Fitting a nanobody to an anti-sigma-B factor antagonist

A methionine sits at the end of a helix in the anti-sigma-B factor antagonist from Desulfovibrionaceae, where it forms a hydrophobic patch with nearby leucines and an isoleucine. That patch and its polar rim were the site for a designed nanobody. Every structure and outcome described here came from computational prediction, and none was measured.

The target sequence: MSATVRPETNLVASQADAFKSHLKEALSESPGELTVDLSGVTAVDSVGLGVLIAAHNTLAKQGGALRLENVPGDILKLLRAMRLDRHFHVNA

The starting nanobody: EVQLVESGGGLVQPGRSLTLSCAASGFTLEGEFTGWYRQAPGKQRELVAAIIDDFEFYADSVKGRFTISRDNAKNSIYLQMNSLRPEDTALYYCAAHSFDDSKQYWGQGTQVTVSS

Predicted starting complex, target first:
Amino acid sequence: MSATVRPETNLVASQADAFKSHLKEALSESPGELTVDLSGVTAVDSVGLGVLIAAHNTLAKQGGALRLENVPGDILKLLRAMRLDRHFHVNA
Amino acid sequence: EVQLVESGGGLVQPGRSLTLSCAASGFTLEGEFTGWYRQAPGKQRELVAAIIDDFEFYADSVKGRFTISRDNAKNSIYLQMNSLRPEDTALYYCAAHSFDDSKQYWGQGTQVTVSS
């Protein structure tokens, strides 16, 4: 089973509650893969990154994977600098 | 000036433990993405473990053996490395990412060698 979440706002502290709620709902289905479509996102701060890591950790505990799709260039550069791009199954 | 200073590396036998420490100055680790990376000879630098707020990340190769922690009062992070294996031999780097200036800061590295 796979699921997809497409945030309509940036993944930043002021918008984090809505994003967390959408992820929690999608993860409750215990998907084998969760895709986060970042086509509508231009910025990620420390809170947004933490939420993505939490989703990754939840999926990993149940043998699943986090996938990021349509990742903007600035966010891709951030993930590569952190070396997280190899763990989150990132597509631009 | 931002400085990250690692310590605790050394030569140990397989199956033993080490604790790495990283102290930061000129930069507050709390709230930022901070962690440990390693680079073995001839390999690319890889993420080993990281911490941001209450969330921890571990590479699959170290899960269950390594534990990252942060002490905000000492502005430091630690890596407890248990059940060490020869393939854990590498130069271990402390790193922190500043979201304010979009820069990754690196320490000088501390060598861990696991050998009989």

Residues are numbered sequentially along each chain, not by an antibody scheme. The methionine is the target's Met82, and in the starting model it touched the binder's Phe33 in CDR1, Tyr37 in the framework, and His97 and Phe99 in CDR3. The binder's CDR2 lay along a second target helix, from Ser46 to Asn57. Each mutant was made from the best design so far, called the parent, and compared with it.

The first mutation, H97Y in CDR3, was computed to be favorable. Histidine had rested against the target's Leu78 and Met82, and tyrosine kept both while also reaching Ala81. The larger ring probably covered this nonpolar stretch of helix more fully. Elsewhere, the backbone of the binder's Gly31 gained a hydrogen bond to the target's Ser46. This mutant became the parent.

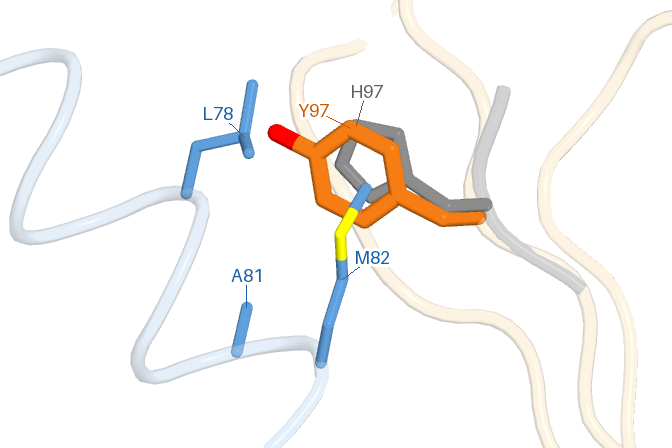
H97Y, with the old side chain in gray, the new one in orange, and the target's Leu78, Ala81 and Met82 in blue. Only one of the repeated predictions is pictured each time, with dashes for its possible hydrogen bonds; some don't hold up in repeat predictions, and the text doesn't count them.

At the same position, Y97F was computed to be unfavorable. Phenylalanine, which is tyrosine without the hydroxyl, still met the target's Ala81 and Met82 but lost Leu78. No hydrogen bond from that hydroxyl to the target had appeared, so its value may have been the extra reach. Tyr97 stayed.

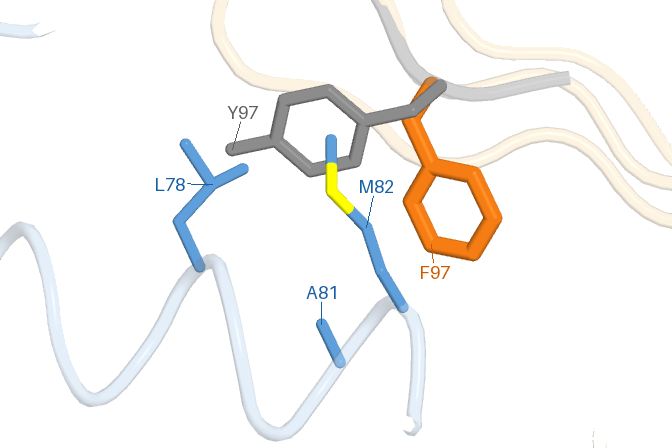
Y97F beside the target's Leu78, Ala81 and Met82.

G31N/I52V changed CDR1 and CDR2 together, and the computed effect was favorable. Asn31 made the same backbone hydrogen bond to the target's Ser46 as glycine had, and Val52, like the larger isoleucine, lay against the target's Ser46 and Leu49. The visible gain was elsewhere, with the binder's Phe99 now touching the target's Val44. Neither mutation could be credited alone, and both were carried forward.

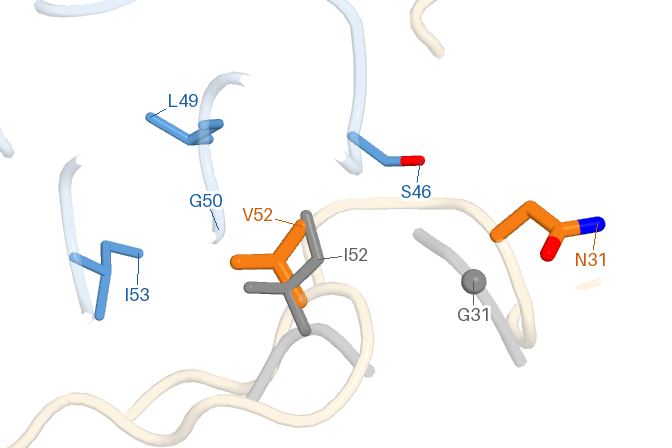
G31N/I52V with the target's Ser46, Leu49, Gly50 and Ile53.

The double mutant F55I/F99Y came out neutral in the computation. In CDR2, Ile55 kept phenylalanine's contacts with the target's Gly50 and Ala54 and added Ile53, which the binder's Phe57 now reached too. In CDR3, Tyr99 held on to the target's Asp45, Ser46 and Leu78 but gave up Val44, Leu49 and Met82. A gain at one position may have offset a loss at the other. The parent was kept.

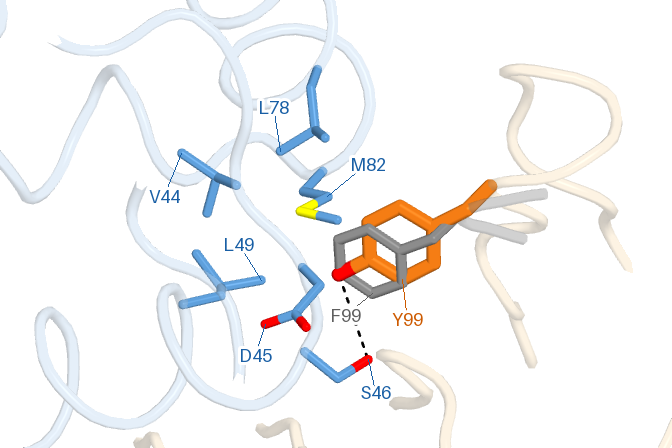
F99Y among the target's Val44, Asp45, Ser46, Leu49, Leu78 and Met82.

F99H was computed to be unfavorable and was dropped. Histidine formed a hydrogen bond to the backbone of the target's Val44 and stayed against Asp45, but it no longer leaned on Ser46, Leu49, Leu78 or Met82. Phenylalanine had bridged the two target helices, and a polar bond at the edge apparently could not replace that packing.

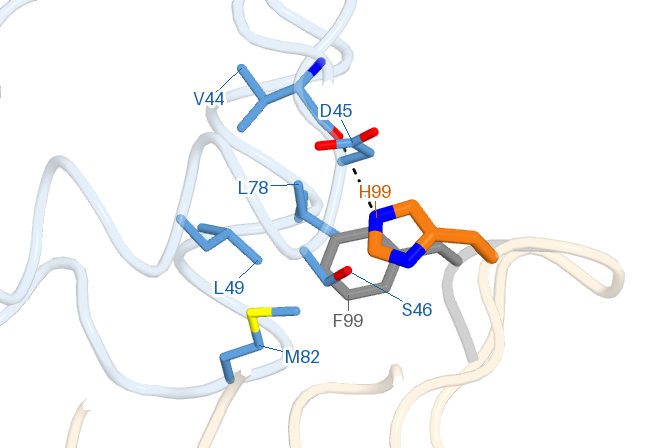
F99H with the target's Val44, Asp45, Ser46, Leu49, Leu78 and Met82.

With F99R, the computed result was strongly unfavorable. Arginine only grazed the target's Asp45 and Ser46. Its neighbors suffered too, as the binder's Phe33 lost the target's Leu49 and the binder's Tyr97 lost the target's Ala81. A charged group is costly to bury, which probably made it a poor match for this largely hydrophobic spot.

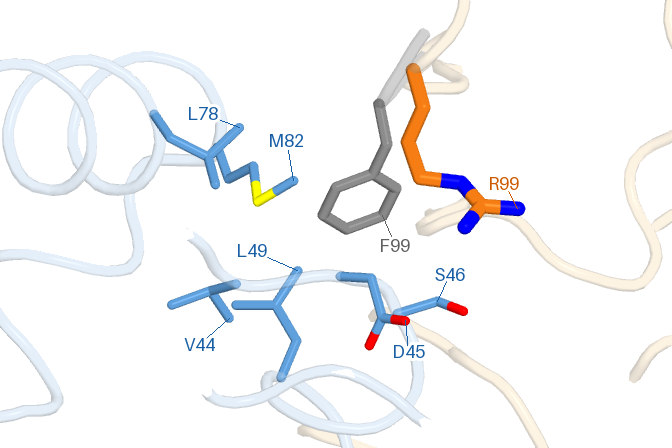
F99R near the target's Val44, Asp45, Ser46, Leu49, Leu78 and Met82.

The CDR2 pair D53Y/F57W was computed to be highly unfavorable. Asp53 had brushed the target's Ser46 and Val47, whereas Tyr53 found no lasting contact. Phe57 had sat against the target's His56, Leu84 and His87; tryptophan kept His87 and hydrogen-bonded to His56 but left Leu84. Losing the leucine may have mattered, though the two mutations could not be separated. Neither was kept.

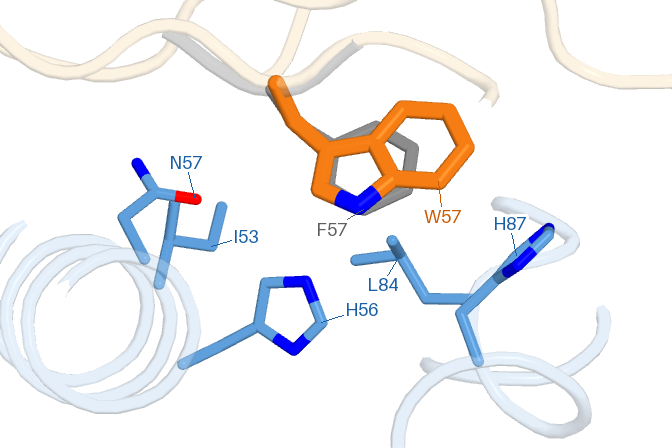
F57W with the target's Ile53, His56, Asn57, Leu84 and His87.

D53S made essentially no computed difference. Serine skimmed the target's Ser46 and Val47 just as aspartate had, suggesting that the negative charge contributed little at this edge of the interface. The parent retained Asp53.

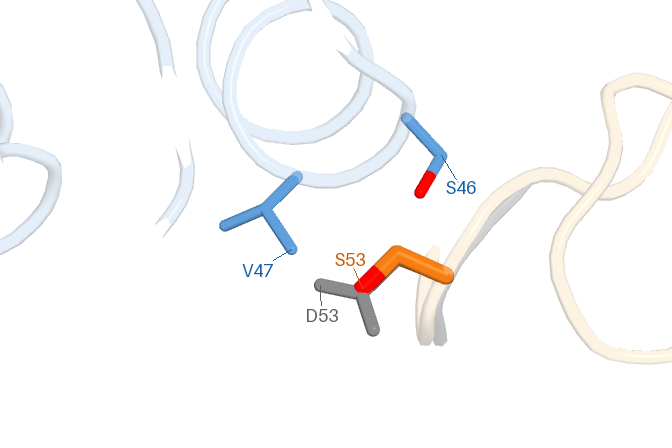
D53S next to the target's Ser46 and Val47.

The computation rated F57L unfavorable. Leucine touched the target's His87 but lost His56 and Leu84, and the binder's framework residue Leu47 also traded the target's Leu84 for His87. Being hydrophobic did not seem to be enough here. The flat phenyl ring probably spanned the histidines and the leucine in a way the smaller, branched side chain could not.

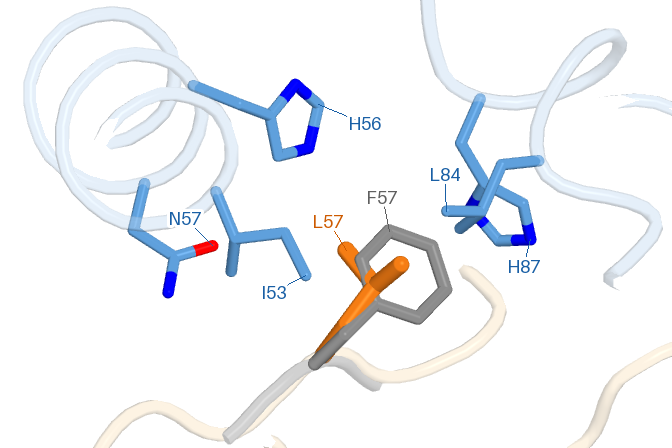
F57L among the target's Ile53, His56, Asn57, Leu84 and His87.

In CDR1, N31H was computed to be neutral, and Asn31 stayed. The hydrogen bond to the target's Ser46 survived the swap. It came from the binder's backbone, which would explain why glycine, asparagine and histidine could all make it.

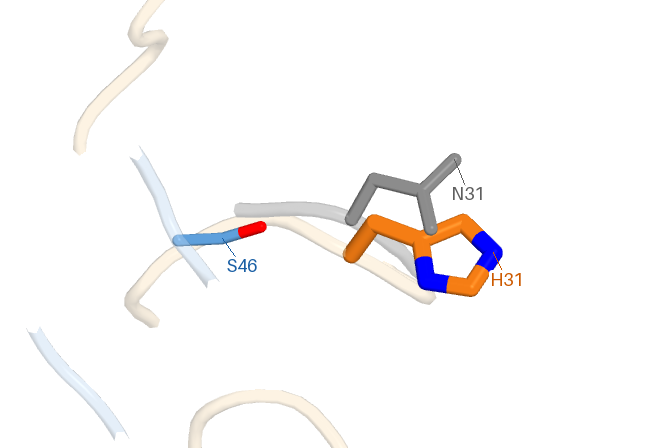
N31H beside the target's Ser46.

F57L/F99W was computed to be unfavorable by a wide margin. Leu57 again kept only the target's His87, with the same change at the binder's Leu47. Trp99 retained all of phenylalanine's contacts and added a hydrogen bond to the target's Ser46, but the binder's Phe33 lost the target's Ile53. Since F57L alone had cost less, tryptophan probably added to the damage, perhaps by crowding its neighbors.

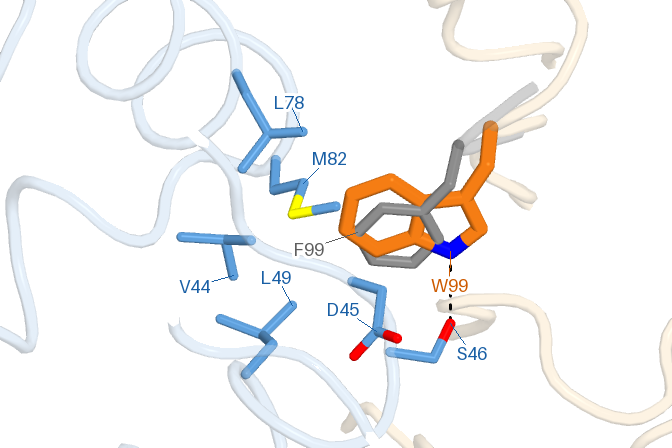
F99W against the target's Val44, Asp45, Ser46, Leu49, Leu78 and Met82.

For N31D/V52Q, the computed effect was strongly unfavorable. Asp31 preserved the backbone hydrogen bond to the target's Ser46. Gln52 bonded to that serine's backbone and reached the target's Ile53, but abandoned Leu49, while the binder's Phe99 lost the target's Val44. A polar amide may have suited this hydrophobic surface poorly, or the new charge on Asp31 may have been unwelcome. The pair left that question open.

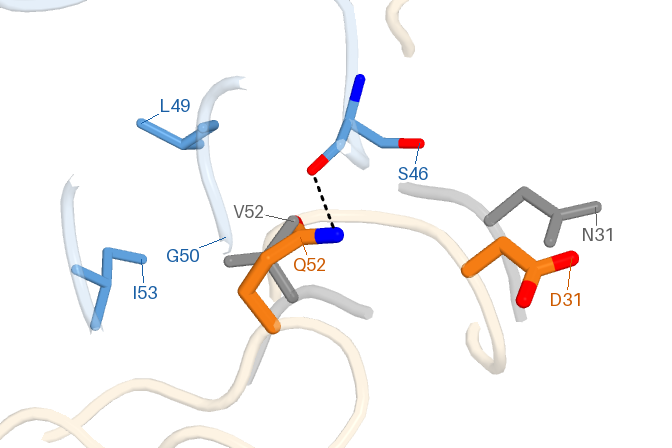
N31D/V52Q with the target's Ser46, Leu49, Gly50 and Ile53.

F99Q/Q104R, both in CDR3, was also computed to be very unfavorable. Of phenylalanine's partners, Gln99 kept only the target's Asp45. Like the glutamine it replaced, Arg104 touched the target's Ala81, and it added a hydrogen bond to that backbone, but its positive charge lay near the target's Arg83. The binder's Phe33 lost the target's Leu49 and Ile53, and the binder's Tyr97 lost Ala81. Both lost packing and charge repulsion were plausible causes.

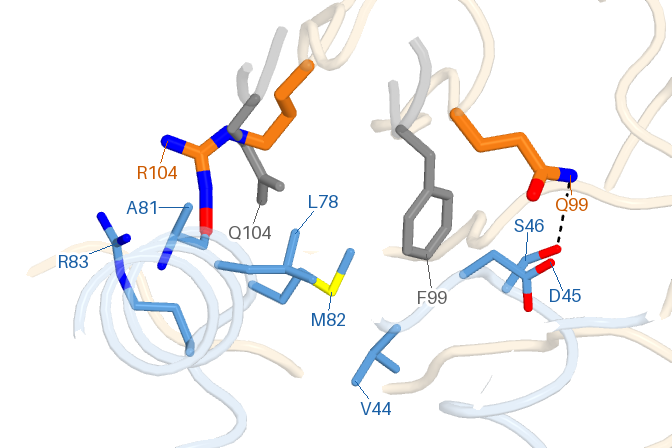
F99Q/Q104R with the target's Val44, Asp45, Ser46, Leu78, Ala81, Met82 and Arg83.

Cutting the side chain down to a methyl group with F99A was computed to be strongly unfavorable. Alanine had no stable contact with the target, where phenylalanine had stretched from Val44 across to Met82. With no added charge or bulk to blame, this suggested that the ring's own packing supplied an important part of the predicted binding.

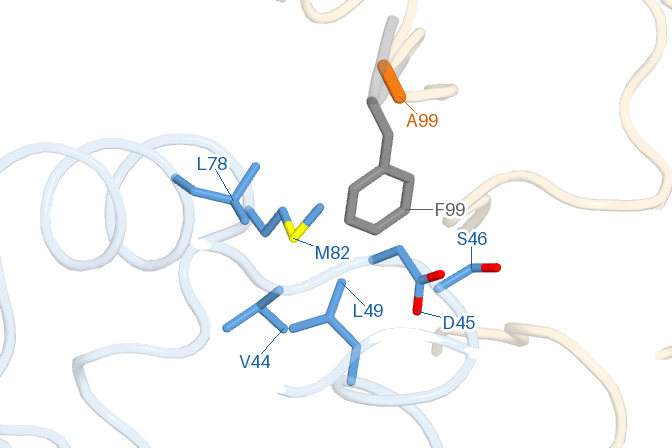
F99A and the target's Val44, Asp45, Ser46, Leu49, Leu78 and Met82.

F33L/D53S gave a markedly unfavorable computed result. Leu33 still met the target's Leu49 and Met82 but fell short of Ile53 and Leu84, and Ser53 only brushed the target's Ser46. In CDR3, Tyr97 lost the target's Ala81 and Phe99 lost Met82. Because D53S alone had been neutral, F33L was the likely cause. The ring at the middle of the patch seemed to help seat its neighbors as well.

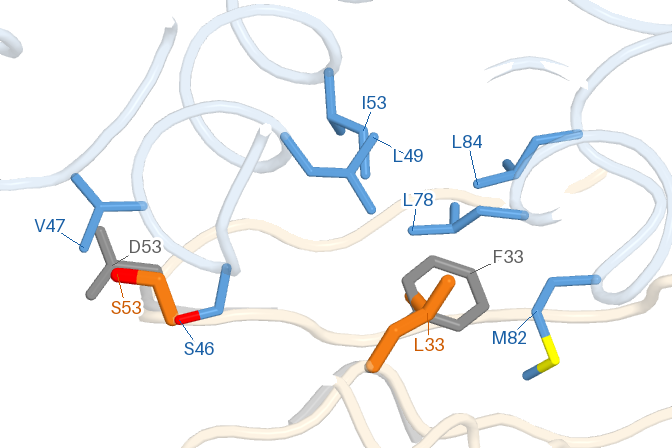
F33L/D53S with the target's Ser46, Val47, Leu49, Ile53, Leu78, Met82 and Leu84.

On its own, Q104R was computed to be strongly unfavorable. Arginine again kept the contact with the target's Ala81 and bonded to its backbone, and again sat close to the target's Arg83. The binder's Phe33 and Phe99 lost the target's Ile53 and Val44, respectively. Repulsion between the two arginines probably outweighed the hydrogen bond, and Gln104 stayed.

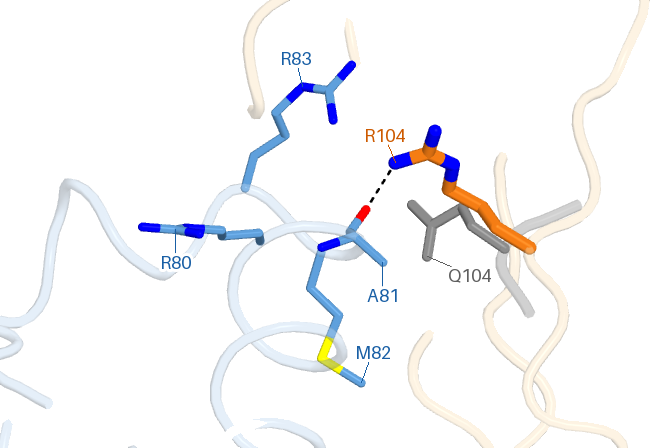
Q104R beside the target's Arg80, Ala81, Met82 and Arg83.

Back in CDR2, F55V was computed to be favorable. Valine kept phenylalanine's contacts with the target's Gly50 and Ala54 and added Ile53, although the binder's Phe99 let go of the target's Val44. Glycine and alanine leave a shallow surface on a helix, and a short, branched side chain may have nestled into it better than a ring. Isoleucine had made the same contacts, but only in the company of F99Y, which may have masked a benefit. F55V was kept.

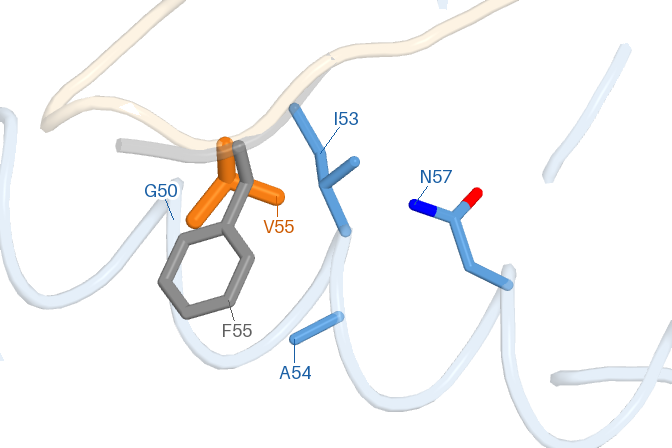
F55V against the target's Gly50, Ile53, Ala54 and Asn57.

That mutant, G31N/I52V/F55V/H97Y relative to the start, was the best design overall. It was computed to be far more favorable than the starting nanobody, and its interface was predicted with confidence.

The final sequence: EVQLVESGGGLVQPGRSLTLSCAASGFTLENEFTGWYRQAPGKQRELVAAIVDDVEFYADSVKGRFTISRDNAKNSIYLQMNSLRPEDTALYYCAAYSFDDSKQYWGQGTQVTVSS

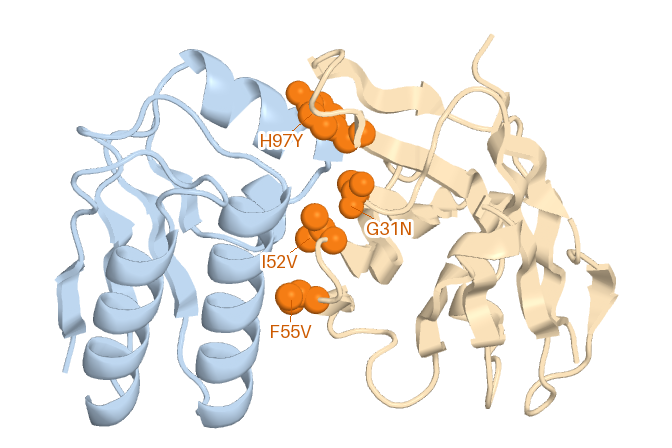
The final complex, with the target in pale blue, the binder in pale orange, and the side chains changed from the start as orange spheres.

For this target, the predictions favored a binder that laid aromatic rings over the patch formed by Leu49, Ile53, Leu78, Met82 and Leu84. The binder's Phe33 covered the center, Phe57 the side by the target's His56 and His87, and Tyr97 the helix bearing Met82, while Phe99 bridged the two helices. Small, branched hydrophobic side chains suited binder positions 52 and 55, with the clearer evidence at 55. Around this core, the binder's Tyr37, Gln44, Glu56 and Gln104 made hydrogen bonds to the target's Met82, Arg86, Asn57 and Ala81, respectively, and binder positions 31 and 53 tolerated some polar substitutions.

The predictions went against shrinking the core rings, placing histidine or arginine at binder position 99, and bringing a positive charge near the target's Arg83. Tryptophan at binder position 57 or 99 also looked unpromising, though it was tried only in double mutants. Across the series, a new hydrogen bond never made up, in predicted binding, for the hydrophobic packing lost alongside it.